Walking a nanobody across a loop-rich face of a UmuDC operon-like protein

The target was a UmuDC operon-like protein from Gammaproteobacteria, possibly one domain of a longer chain. The binder was a nanobody of 121 residues, numbered sequentially along the chain, not by an antibody scheme.

Target sequence: MLIVDRSVAAQHGDIVVAALSNEFTVKELCLTPCIKLIPHNPKYPLITISSADELEIFGVVTSVVRKIGRS
Starting design: QVQLVESGGGLVQAGGSLRLSCAASGYIDSYAWMGWFRQAPGKEREGVAAMHIGYGPALYADSVKGRFTISRDKGKNTVYLQMDSLKPEDTATYYCAASKLGTKESLYDQWGQGTQVTVSS

The predicted pose of the binder on its target:
Amino acid sequence: MLIVDRSVAAQHGDIVVAALSNEFTVKELCLTPCIKLIPHNPKYPLITISSADELEIFGVVTSVVRKIGRS
Amino acid sequence: QVQLVESGGGLVQAGGSLRLSCAASGYIDSYAWMGWFRQAPGKEREGVAAMHIGYGPALYADSVKGRFTISRDKGKNTVYLQMDSLKPEDTATYYCAASKLGTKESLYDQWGQGTQVTVSS
Repeated sequence: MLIVDRSVAAQHGDIVVAALSNEFTVKELCLTPCIKLIPHNPKYPLITISSADELEIFGVVTSVVRKIGRS
Repeated sequence: QVQLVESGGGLVQAGGSLRLSCAASGYIDSYAWMGWFRQAPGKEREGVAAMHIGYGPALYADSVKGRFTISRDKGKNTVYLQMDSLKPEDTATYYCAASKLGTKESLYDQWGQGTQVTVSS
């Protein structure tokens, strides 16, 4: 379970929930030298943001909560 | 809590240049992105340029790439739009805006009142 903060500004290296093609997906935000959304799972492609009106972040991930056990 | 004030608009001949300024007052440090939008009469507002104010990478609409440059003044809460090789199609009201979460227009929750740019042939 991810704890997401919508009140803070996203910074380089943050894990973010991004909106891409009508889906929310978890990515690492890279801001240097250009703007990229880096997948945690390497099976998925890296996404480069190139248009002025393209980047939509739902929020910044601040915590990961794991349930102990199988539920 | 944040005010954005645009300046630098005016009348210029085609091929000319203008530099727009957007001065931010209040606590802009809680924001990450500043952008420029424009709206011509009878058209939808469109994103022109955006940048991350902490790290500096910039994004542009295809129609202005190579002609417009967004930048910020380090140490001031001011963002600029340098507009070169201006065309009559660039005539619009230009708005500065700020966002915490990205550059999509719906994410900007702070907006200036706009400055008019008119490009004559």

Nothing here was measured in a laboratory: the structures are computed, and each effect was called from how a structure prediction model scored the interface.

In its modelled pose, the starting design laid all three CDRs on the target. From CDR1, Ala32 touched target Ala9, and Trp33 lay against Leu31, Ile35 and Leu55. From CDR2, the His52 side chain hydrogen-bonded to the backbone of Ala10, Tyr55 covered Gln11, His12 and Leu31, Pro57 met Leu31 and Ile35, and Leu59 sat among Ile35, Ile49, Ser50, Ser51 and Ala52. CDR3 ran beside the target's 52–57 stretch: Leu101 met Ile57, the Thr103 side chain hydrogen-bonded to the backbone of Ala52, Glu54 and Leu55, Lys104 formed a salt bridge with Glu56, and Leu107 also rested on Glu56.

Each variant was built on the template, meaning the best design so far. A variant that ranked better became the new template; the changes in any other were dropped.

1. The first variant carried L59Q, in CDR2. It ranked worse than the template. Leu59 had been nestled among Ile35, Ile49, Ser50, Ser51 and Ala52; Gln59 kept all of these neighbors except Ala52. The likely problem was polarity, since an amide is a poorer partner than leucine for the two isoleucines.

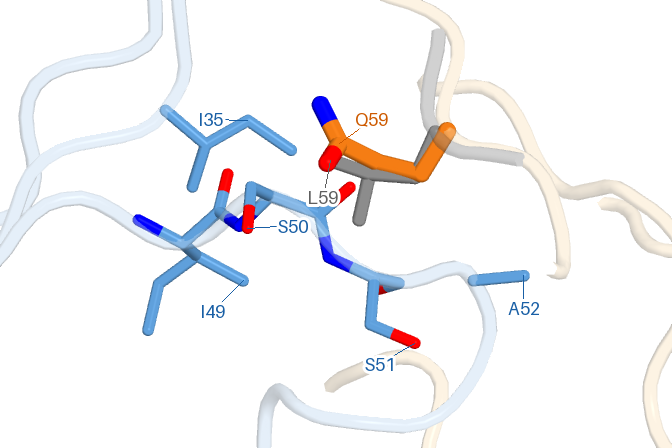
L59Q, with the old side chain in gray, the new one in orange and target residues Ile35, Ile49, Ser50, Ser51 and Ala52 in blue. Here and below, any dashes link polar atoms that lie close in one sampled model; some don't hold up in repeat predictions, and the text doesn't count them.

2. Next came L107S, late in CDR3. This variant ranked better and became the new template. Leu107 had rested on target Glu56, whereas Ser107 made no lasting contact of its own. A plausible reason is that a greasy side chain gained little beside a charged one. Elsewhere, Pro57 picked up Cys34 and Leu101 picked up Gly59, although Leu101 lost its backbone hydrogen bond with Ile57.

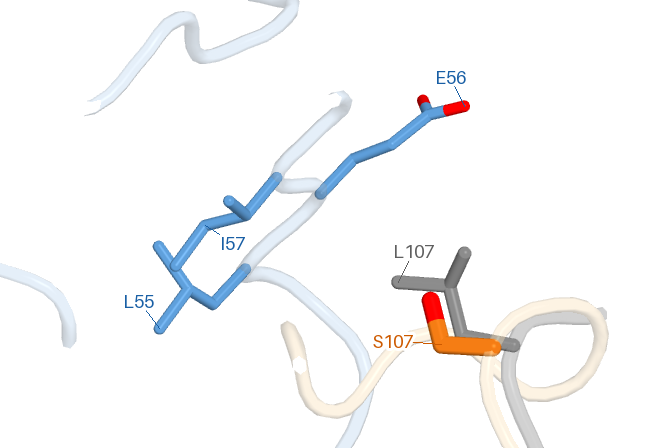
L107S, shown with target residues Leu55, Glu56 and Ile57.

3. Two changes were then made together, Y31I in CDR1 and A50V in CDR2. The pair was predicted to destabilize the complex, and the template stayed. Residue 31 only grazed target Ala9 before and after, while Val50 settled more firmly on Ala52 than Ala50 had. Pro57 lost Cys34, and the Lys100 side chain lost its hydrogen bond to the backbone of Ser7. The data cannot say which change was responsible.

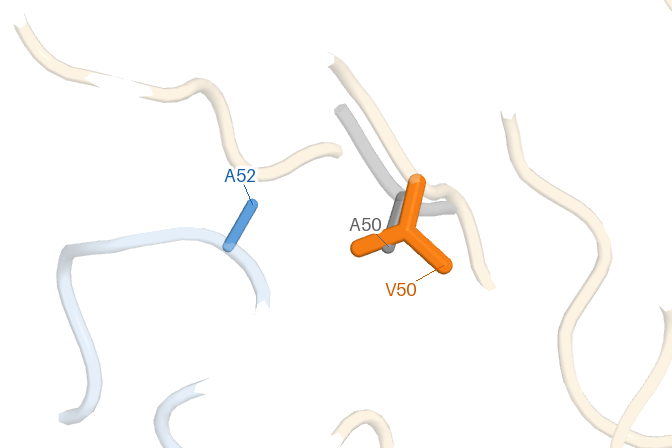
A50V, shown with target residue Ala52.

4. G54R, in CDR2, was tested alone. It ranked level with the template, so it was not carried forward. Neither Gly54 nor Arg54 held a lasting contact with the target. Around it, Tyr55 gained a hydrogen bond to Gln11 while Pro57 let go of Cys34. With the new side chain itself unengaged, a neutral result is unsurprising.

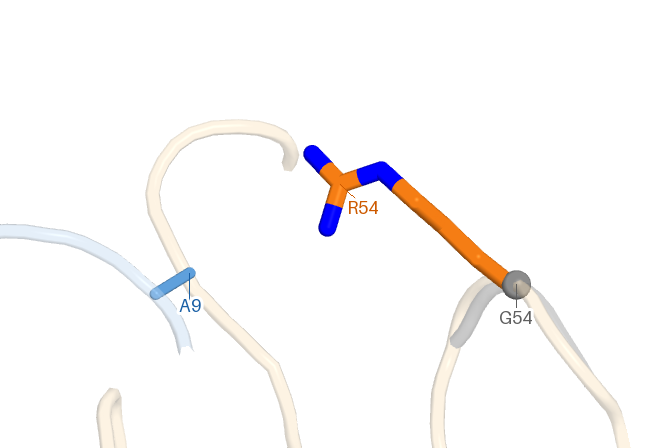
G54R, shown with target residue Ala9.

5. The following variant held T103V, in the middle of CDR3. Its predicted affinity decreased sharply, and the template was kept. The Thr103 side chain had hydrogen-bonded to the backbone of Ala52 and Leu55. Val103 still lay against both residues and kept the backbone-to-backbone hydrogen bond with Leu55, but it had no hydroxyl. As the two side chains are similar in size, the lost hydrogen bonds are the likeliest cause.

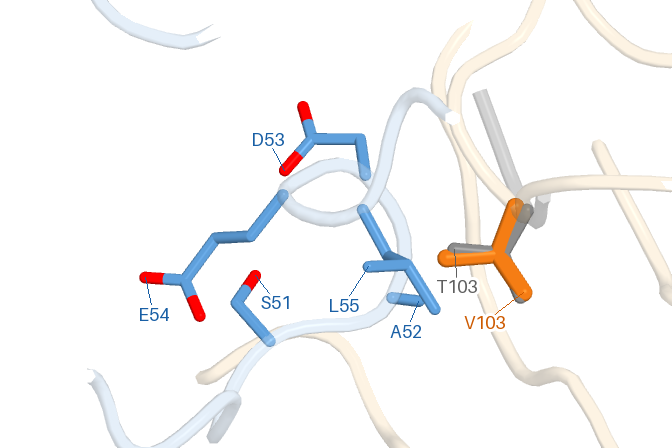
T103V, shown with target residues Ser51, Ala52, Asp53, Glu54 and Leu55.

6. W33I came next, in CDR1. The variant ranked far worse, leaving the template as it was. Trp33 had spread over Leu31, Ile35 and Leu55, and Ile33 held on to none of them. Isoleucine is hydrophobic too, so the shortfall was probably one of size and reach.

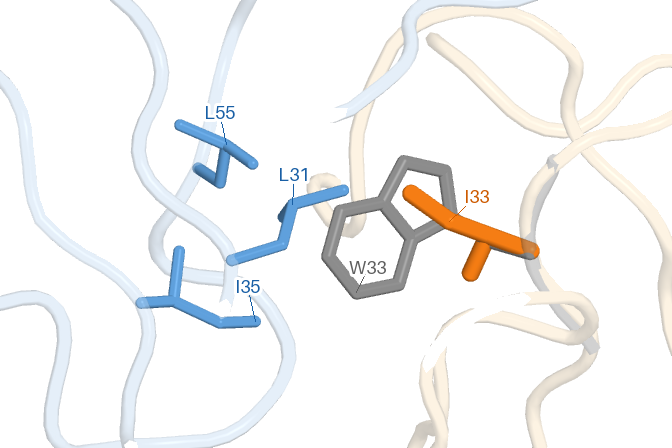
W33I, shown with target residues Leu31, Ile35 and Leu55.

7. Y31D, also in CDR1, was predicted to destabilize the complex strongly, and it was dropped. On its own account Asp31 did more than Tyr31: it moved from grazing Ala9 to touching Ala9 and Gln11, with a hydrogen bond to Gln11. Yet His52 lost its hydrogen bond to the backbone of Ala10, and Lys100 lost its backbone pairing with the same residue. The local gain may simply have cost more next door.

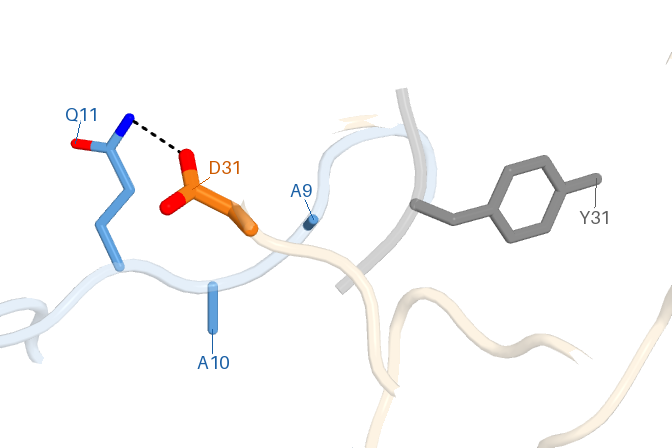
Y31D, with the old binder laid onto the new pose and target residues Ala9, Ala10 and Gln11 shown.

8. The next variant put a side chain where there had been none: G102L, in CDR3. It ranked far worse, and the template stood. Gly102 had lightly touched Leu55 and Ile57. With Leu102, the model no longer placed the nanobody with any confidence, so there are no new contacts to read. One inference is that this spot, close against the target, had no room for a bulky side chain.

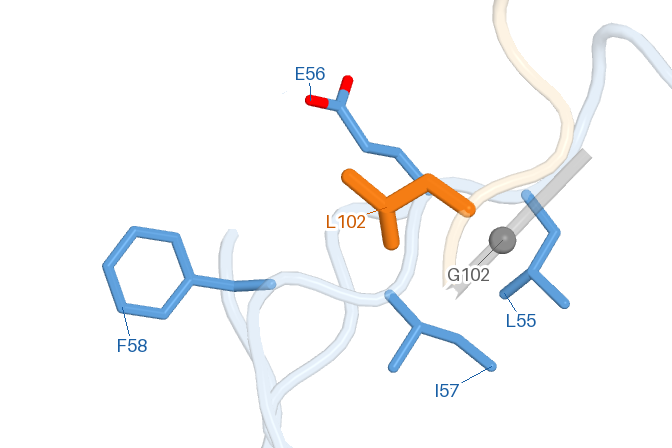
G102L, shown with target residues Leu55, Glu56, Ile57 and Phe58.

9. S30G in CDR1 and L101I in CDR3 were made together. This variant ranked worse and was not kept. Residue 30 brushed Ala9 either way. Leu101 had reached Arg6, Ile57 and Gly59, while Ile101 kept only Ile57. That narrower reach could account for the drop, but the pair alone does not prove it.

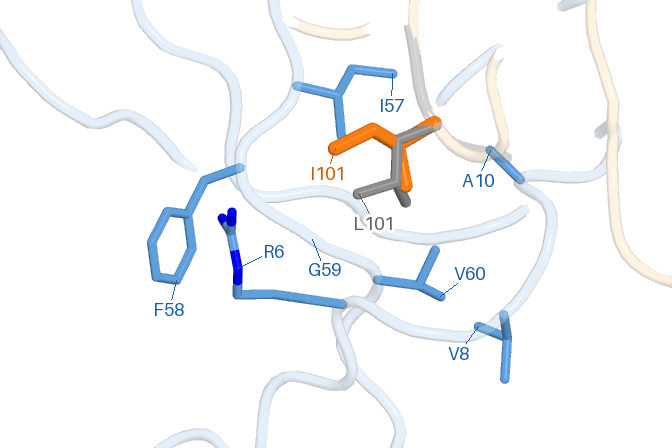
L101I, shown with target residues Arg6, Val8, Ala10, Ile57, Phe58, Gly59 and Val60.

10. L59W returned to CDR2. Predicted affinity decreased by a large margin, so Leu59 stayed in the template. Trp59 touched Leu55 as well as most of leucine's old neighbors, and its side chain hydrogen-bonded to the backbone of Ile49. However, nearby Tyr60 lost its backbone hydrogen bond with Ala52, and Lys65 lost its bond to the backbone of Ser50. Tryptophan was probably too large here.

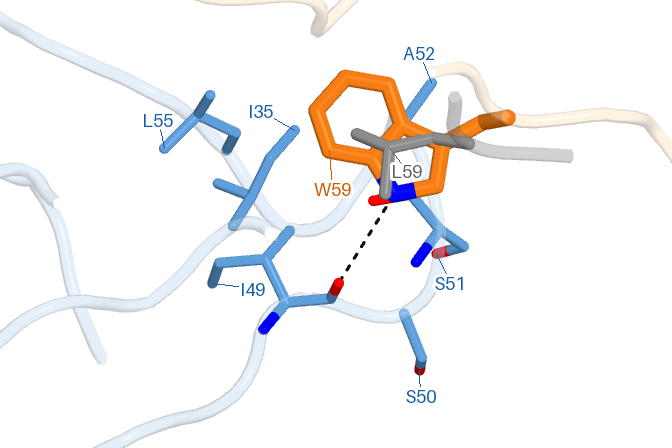
L59W, shown with target residues Ile35, Ile49, Ser50, Ser51, Ala52 and Leu55.

11. A50Q in CDR2 was paired with L101S in CDR3. The variant ranked far worse, and neither change was carried forward. Gln50 touched Ala52 as lightly as Ala50 had. Ser101 gave up Ile57 and Gly59, keeping Arg6 and gaining a hydrogen bond to the backbone of Val8, while Trp33 came away from Leu31 and Leu55. Losing a hydrophobic side chain at 101 may have hurt, though the two changes were never separated.

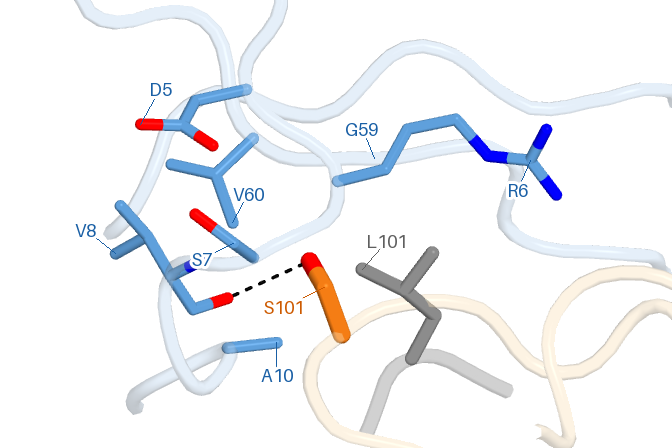
L101S, shown with target residues Asp5, Arg6, Ser7, Val8, Ala10, Gly59 and Val60.

12. Y55H, in CDR2, made no real difference to the ranking, and the template kept its tyrosine. Tyr55 and His55 both lay against His12 and Leu31. Both side chains are aromatic rings, which may be why the swap was tolerated.

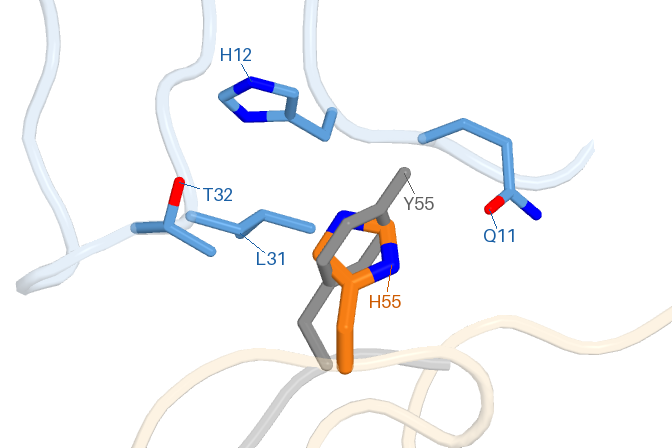
Y55H, shown with target residues Gln11, His12, Leu31 and Thr32.

13. T103V appeared again, this time with Y108F, both in CDR3. The pair ranked far worse and was set aside. Residue 108 had no lasting target contact in either form. Val103 again lacked the side-chain hydrogen bonds to the backbone of Ala52 and Leu55. Since T103V alone had fallen just as heavily from this same template, it is enough to explain the result.

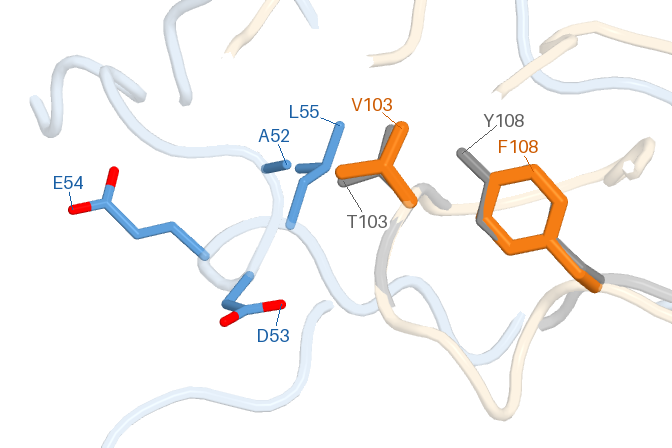
T103V with Y108F, shown with target residues Ala52, Asp53, Glu54 and Leu55.

14. L101N was tried by itself. It was predicted to destabilize the complex, and the template did not move. Asn101 gained hydrogen bonds to the backbone of Val8 and Ala10 and touched Ala9, but it let go of Arg6 and Gly59. His52 and Lys100 each lost a side-chain hydrogen bond to the target's backbone. The polar side chain's new bonds seemingly did not repay those losses.

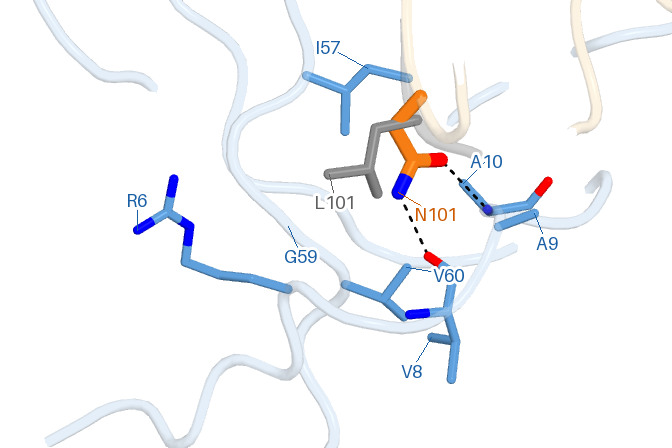
L101N, shown with target residues Arg6, Val8, Ala9, Ala10, Ile57, Gly59 and Val60.

15. H52S, in CDR2, ranked better and became the new template. On paper this looks odd, because His52 had hydrogen-bonded to the backbone of Ala10 and covered Leu31, while Ser52 only skimmed Leu31. Neighboring Tyr55, though, gained Gln11 and Thr32. Perhaps the smaller side chain left it more room; the direct contacts alone do not explain the gain.

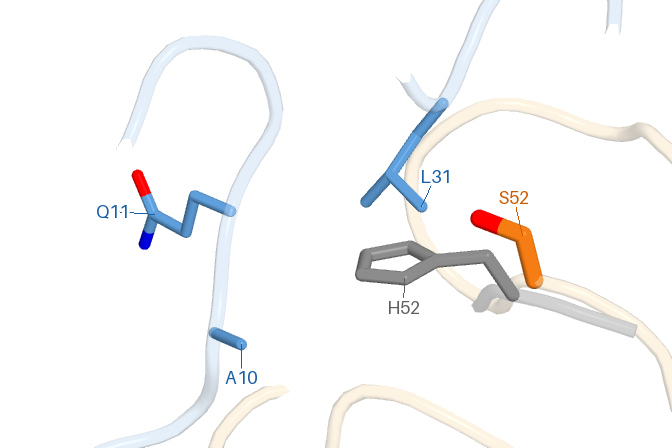
H52S, shown with target residues Ala10, Gln11 and Leu31.

16. W33F in CDR1 was combined with G54R in CDR2. Predicted affinity increased, and both changes entered the template. Phe33 kept Leu31 and Leu55 but gave up Ile35. Arg54 now hydrogen-bonded to Gln11, which Tyr55 released. G54R had been neutral alone, but that was before H52S, so the credit cannot be divided. Phe33 at least remained a large aromatic, unlike the failed isoleucine.

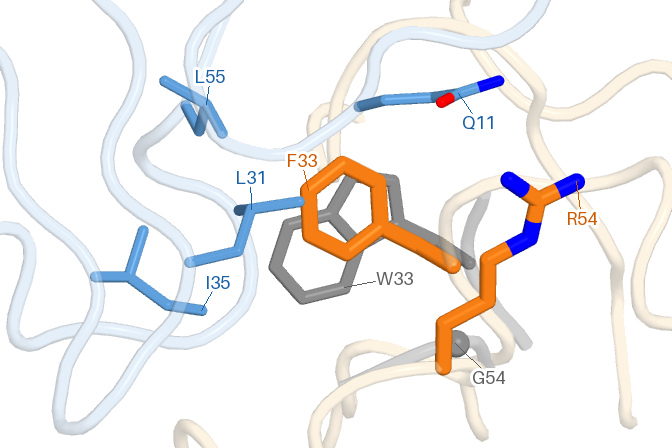
W33F with G54R, shown with target residues Gln11, Leu31, Ile35 and Leu55.

17. L101I was then tested without a companion. The variant ranked worse, and Leu101 was retained. As before, isoleucine held Ile57 but lost Arg6 and Gly59, and Lys100 also slipped off Val8. The branched side chain probably could not reach as widely as leucine.

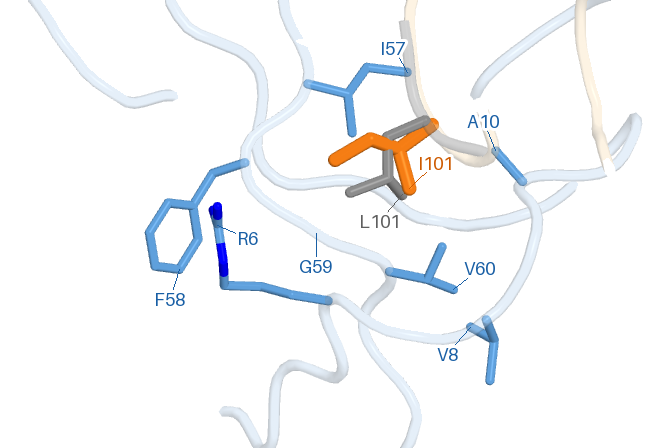
L101I, shown with target residues Arg6, Val8, Ala10, Ile57, Phe58, Gly59 and Val60.

18. Y31R in CDR1 and L101M in CDR3 were made together. The combination ranked worse and was discarded. Arg31 grazed Ala9 just as Tyr31 had. Met101 kept Arg6, Ile57 and Gly59 and even added Val60. The contacts therefore do not explain the loss, and neither change can be singled out.

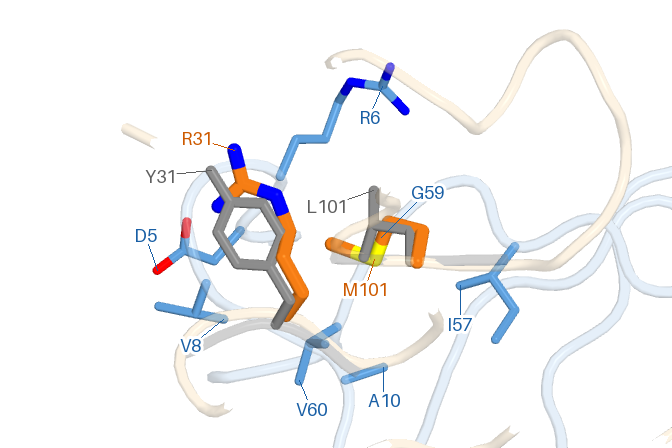
L101M with Y31R, shown with target residues Asp5, Arg6, Val8, Ala10, Ile57, Gly59 and Val60.

19. S52G and Y55T, both in CDR2, were changed at once. This variant was predicted to destabilize the complex, so the template held. Gly52 lost the light touch on Leu31. Thr55 only skimmed His12 and Leu31, where Tyr55 had covered both and Thr32 besides. Arg54 also lost its hydrogen bond to Gln11. The missing aromatic ring is a reasonable suspect, but the pair was not separated.

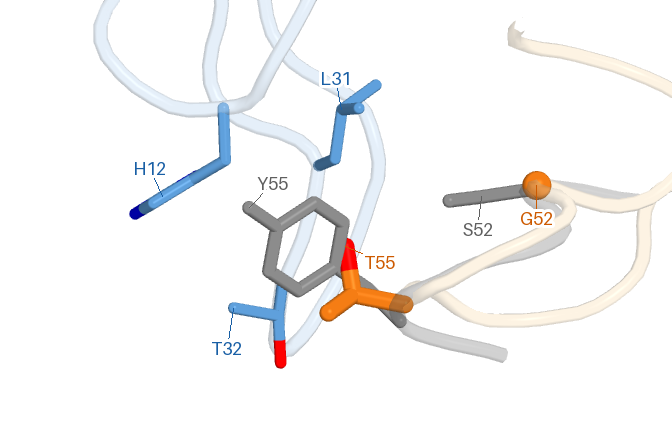
Y55T with S52G, shown with target residues His12, Leu31 and Thr32.

The best design overall was therefore the template from variant 16, carrying L107S, H52S, W33F and G54R. It ranked far better than the starting design, and the model was confident of its interface.

Final design: QVQLVESGGGLVQAGGSLRLSCAASGYIDSYAFMGWFRQAPGKEREGVAAMSIRYGPALYADSVKGRFTISRDKGKNTVYLQMDSLKPEDTATYYCAASKLGTKESSYDQWGQGTQVTVSS

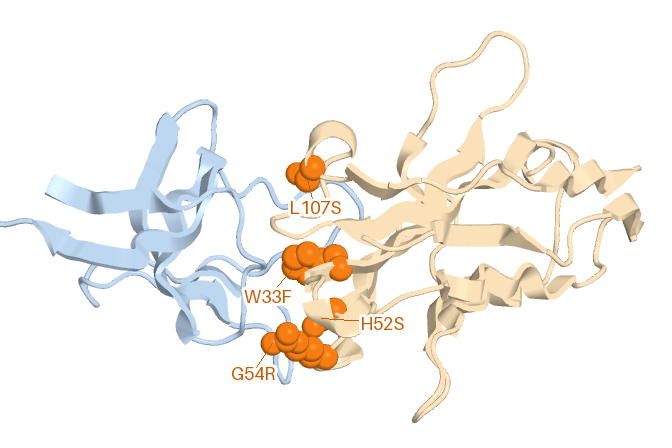
The whole final complex, with the target in pale blue, the binder in pale orange and the side chains that differ from the start as orange spheres.

So what does this target want from a binder? The predictions favor a hydrophobic core flanked by a few well-placed polar contacts. At 59, leucine suited the pocket around Ile35 and Ile49 better than polar glutamine or bulky tryptophan. At 101, leucine beat isoleucine and asparagine outright; serine and methionine also lost, but only in company. Position 33 appears to need a large aromatic: isoleucine failed, and phenylalanine served well alongside G54R. Position 55 accepted tyrosine or histidine, and threonine lost only as part of a pair.

Thr103 deserves particular care, because its side-chain hydrogen bonds to the target's backbone were not replaced by valine's hydrophobic contact. Gly102 is best left without a bulky side chain, and aspartate is best avoided at 31. Serine was favored at both 52 and 107, even though it touched little. Arginine at 54 can reach Gln11, but its own value remains unsettled. Lys104, with its salt bridge to Glu56, was never tested, so keeping it is prudent, not proven. The broader lesson is that added contacts did not reliably bring a better ranking: what a change disturbed nearby often seemed to matter as much.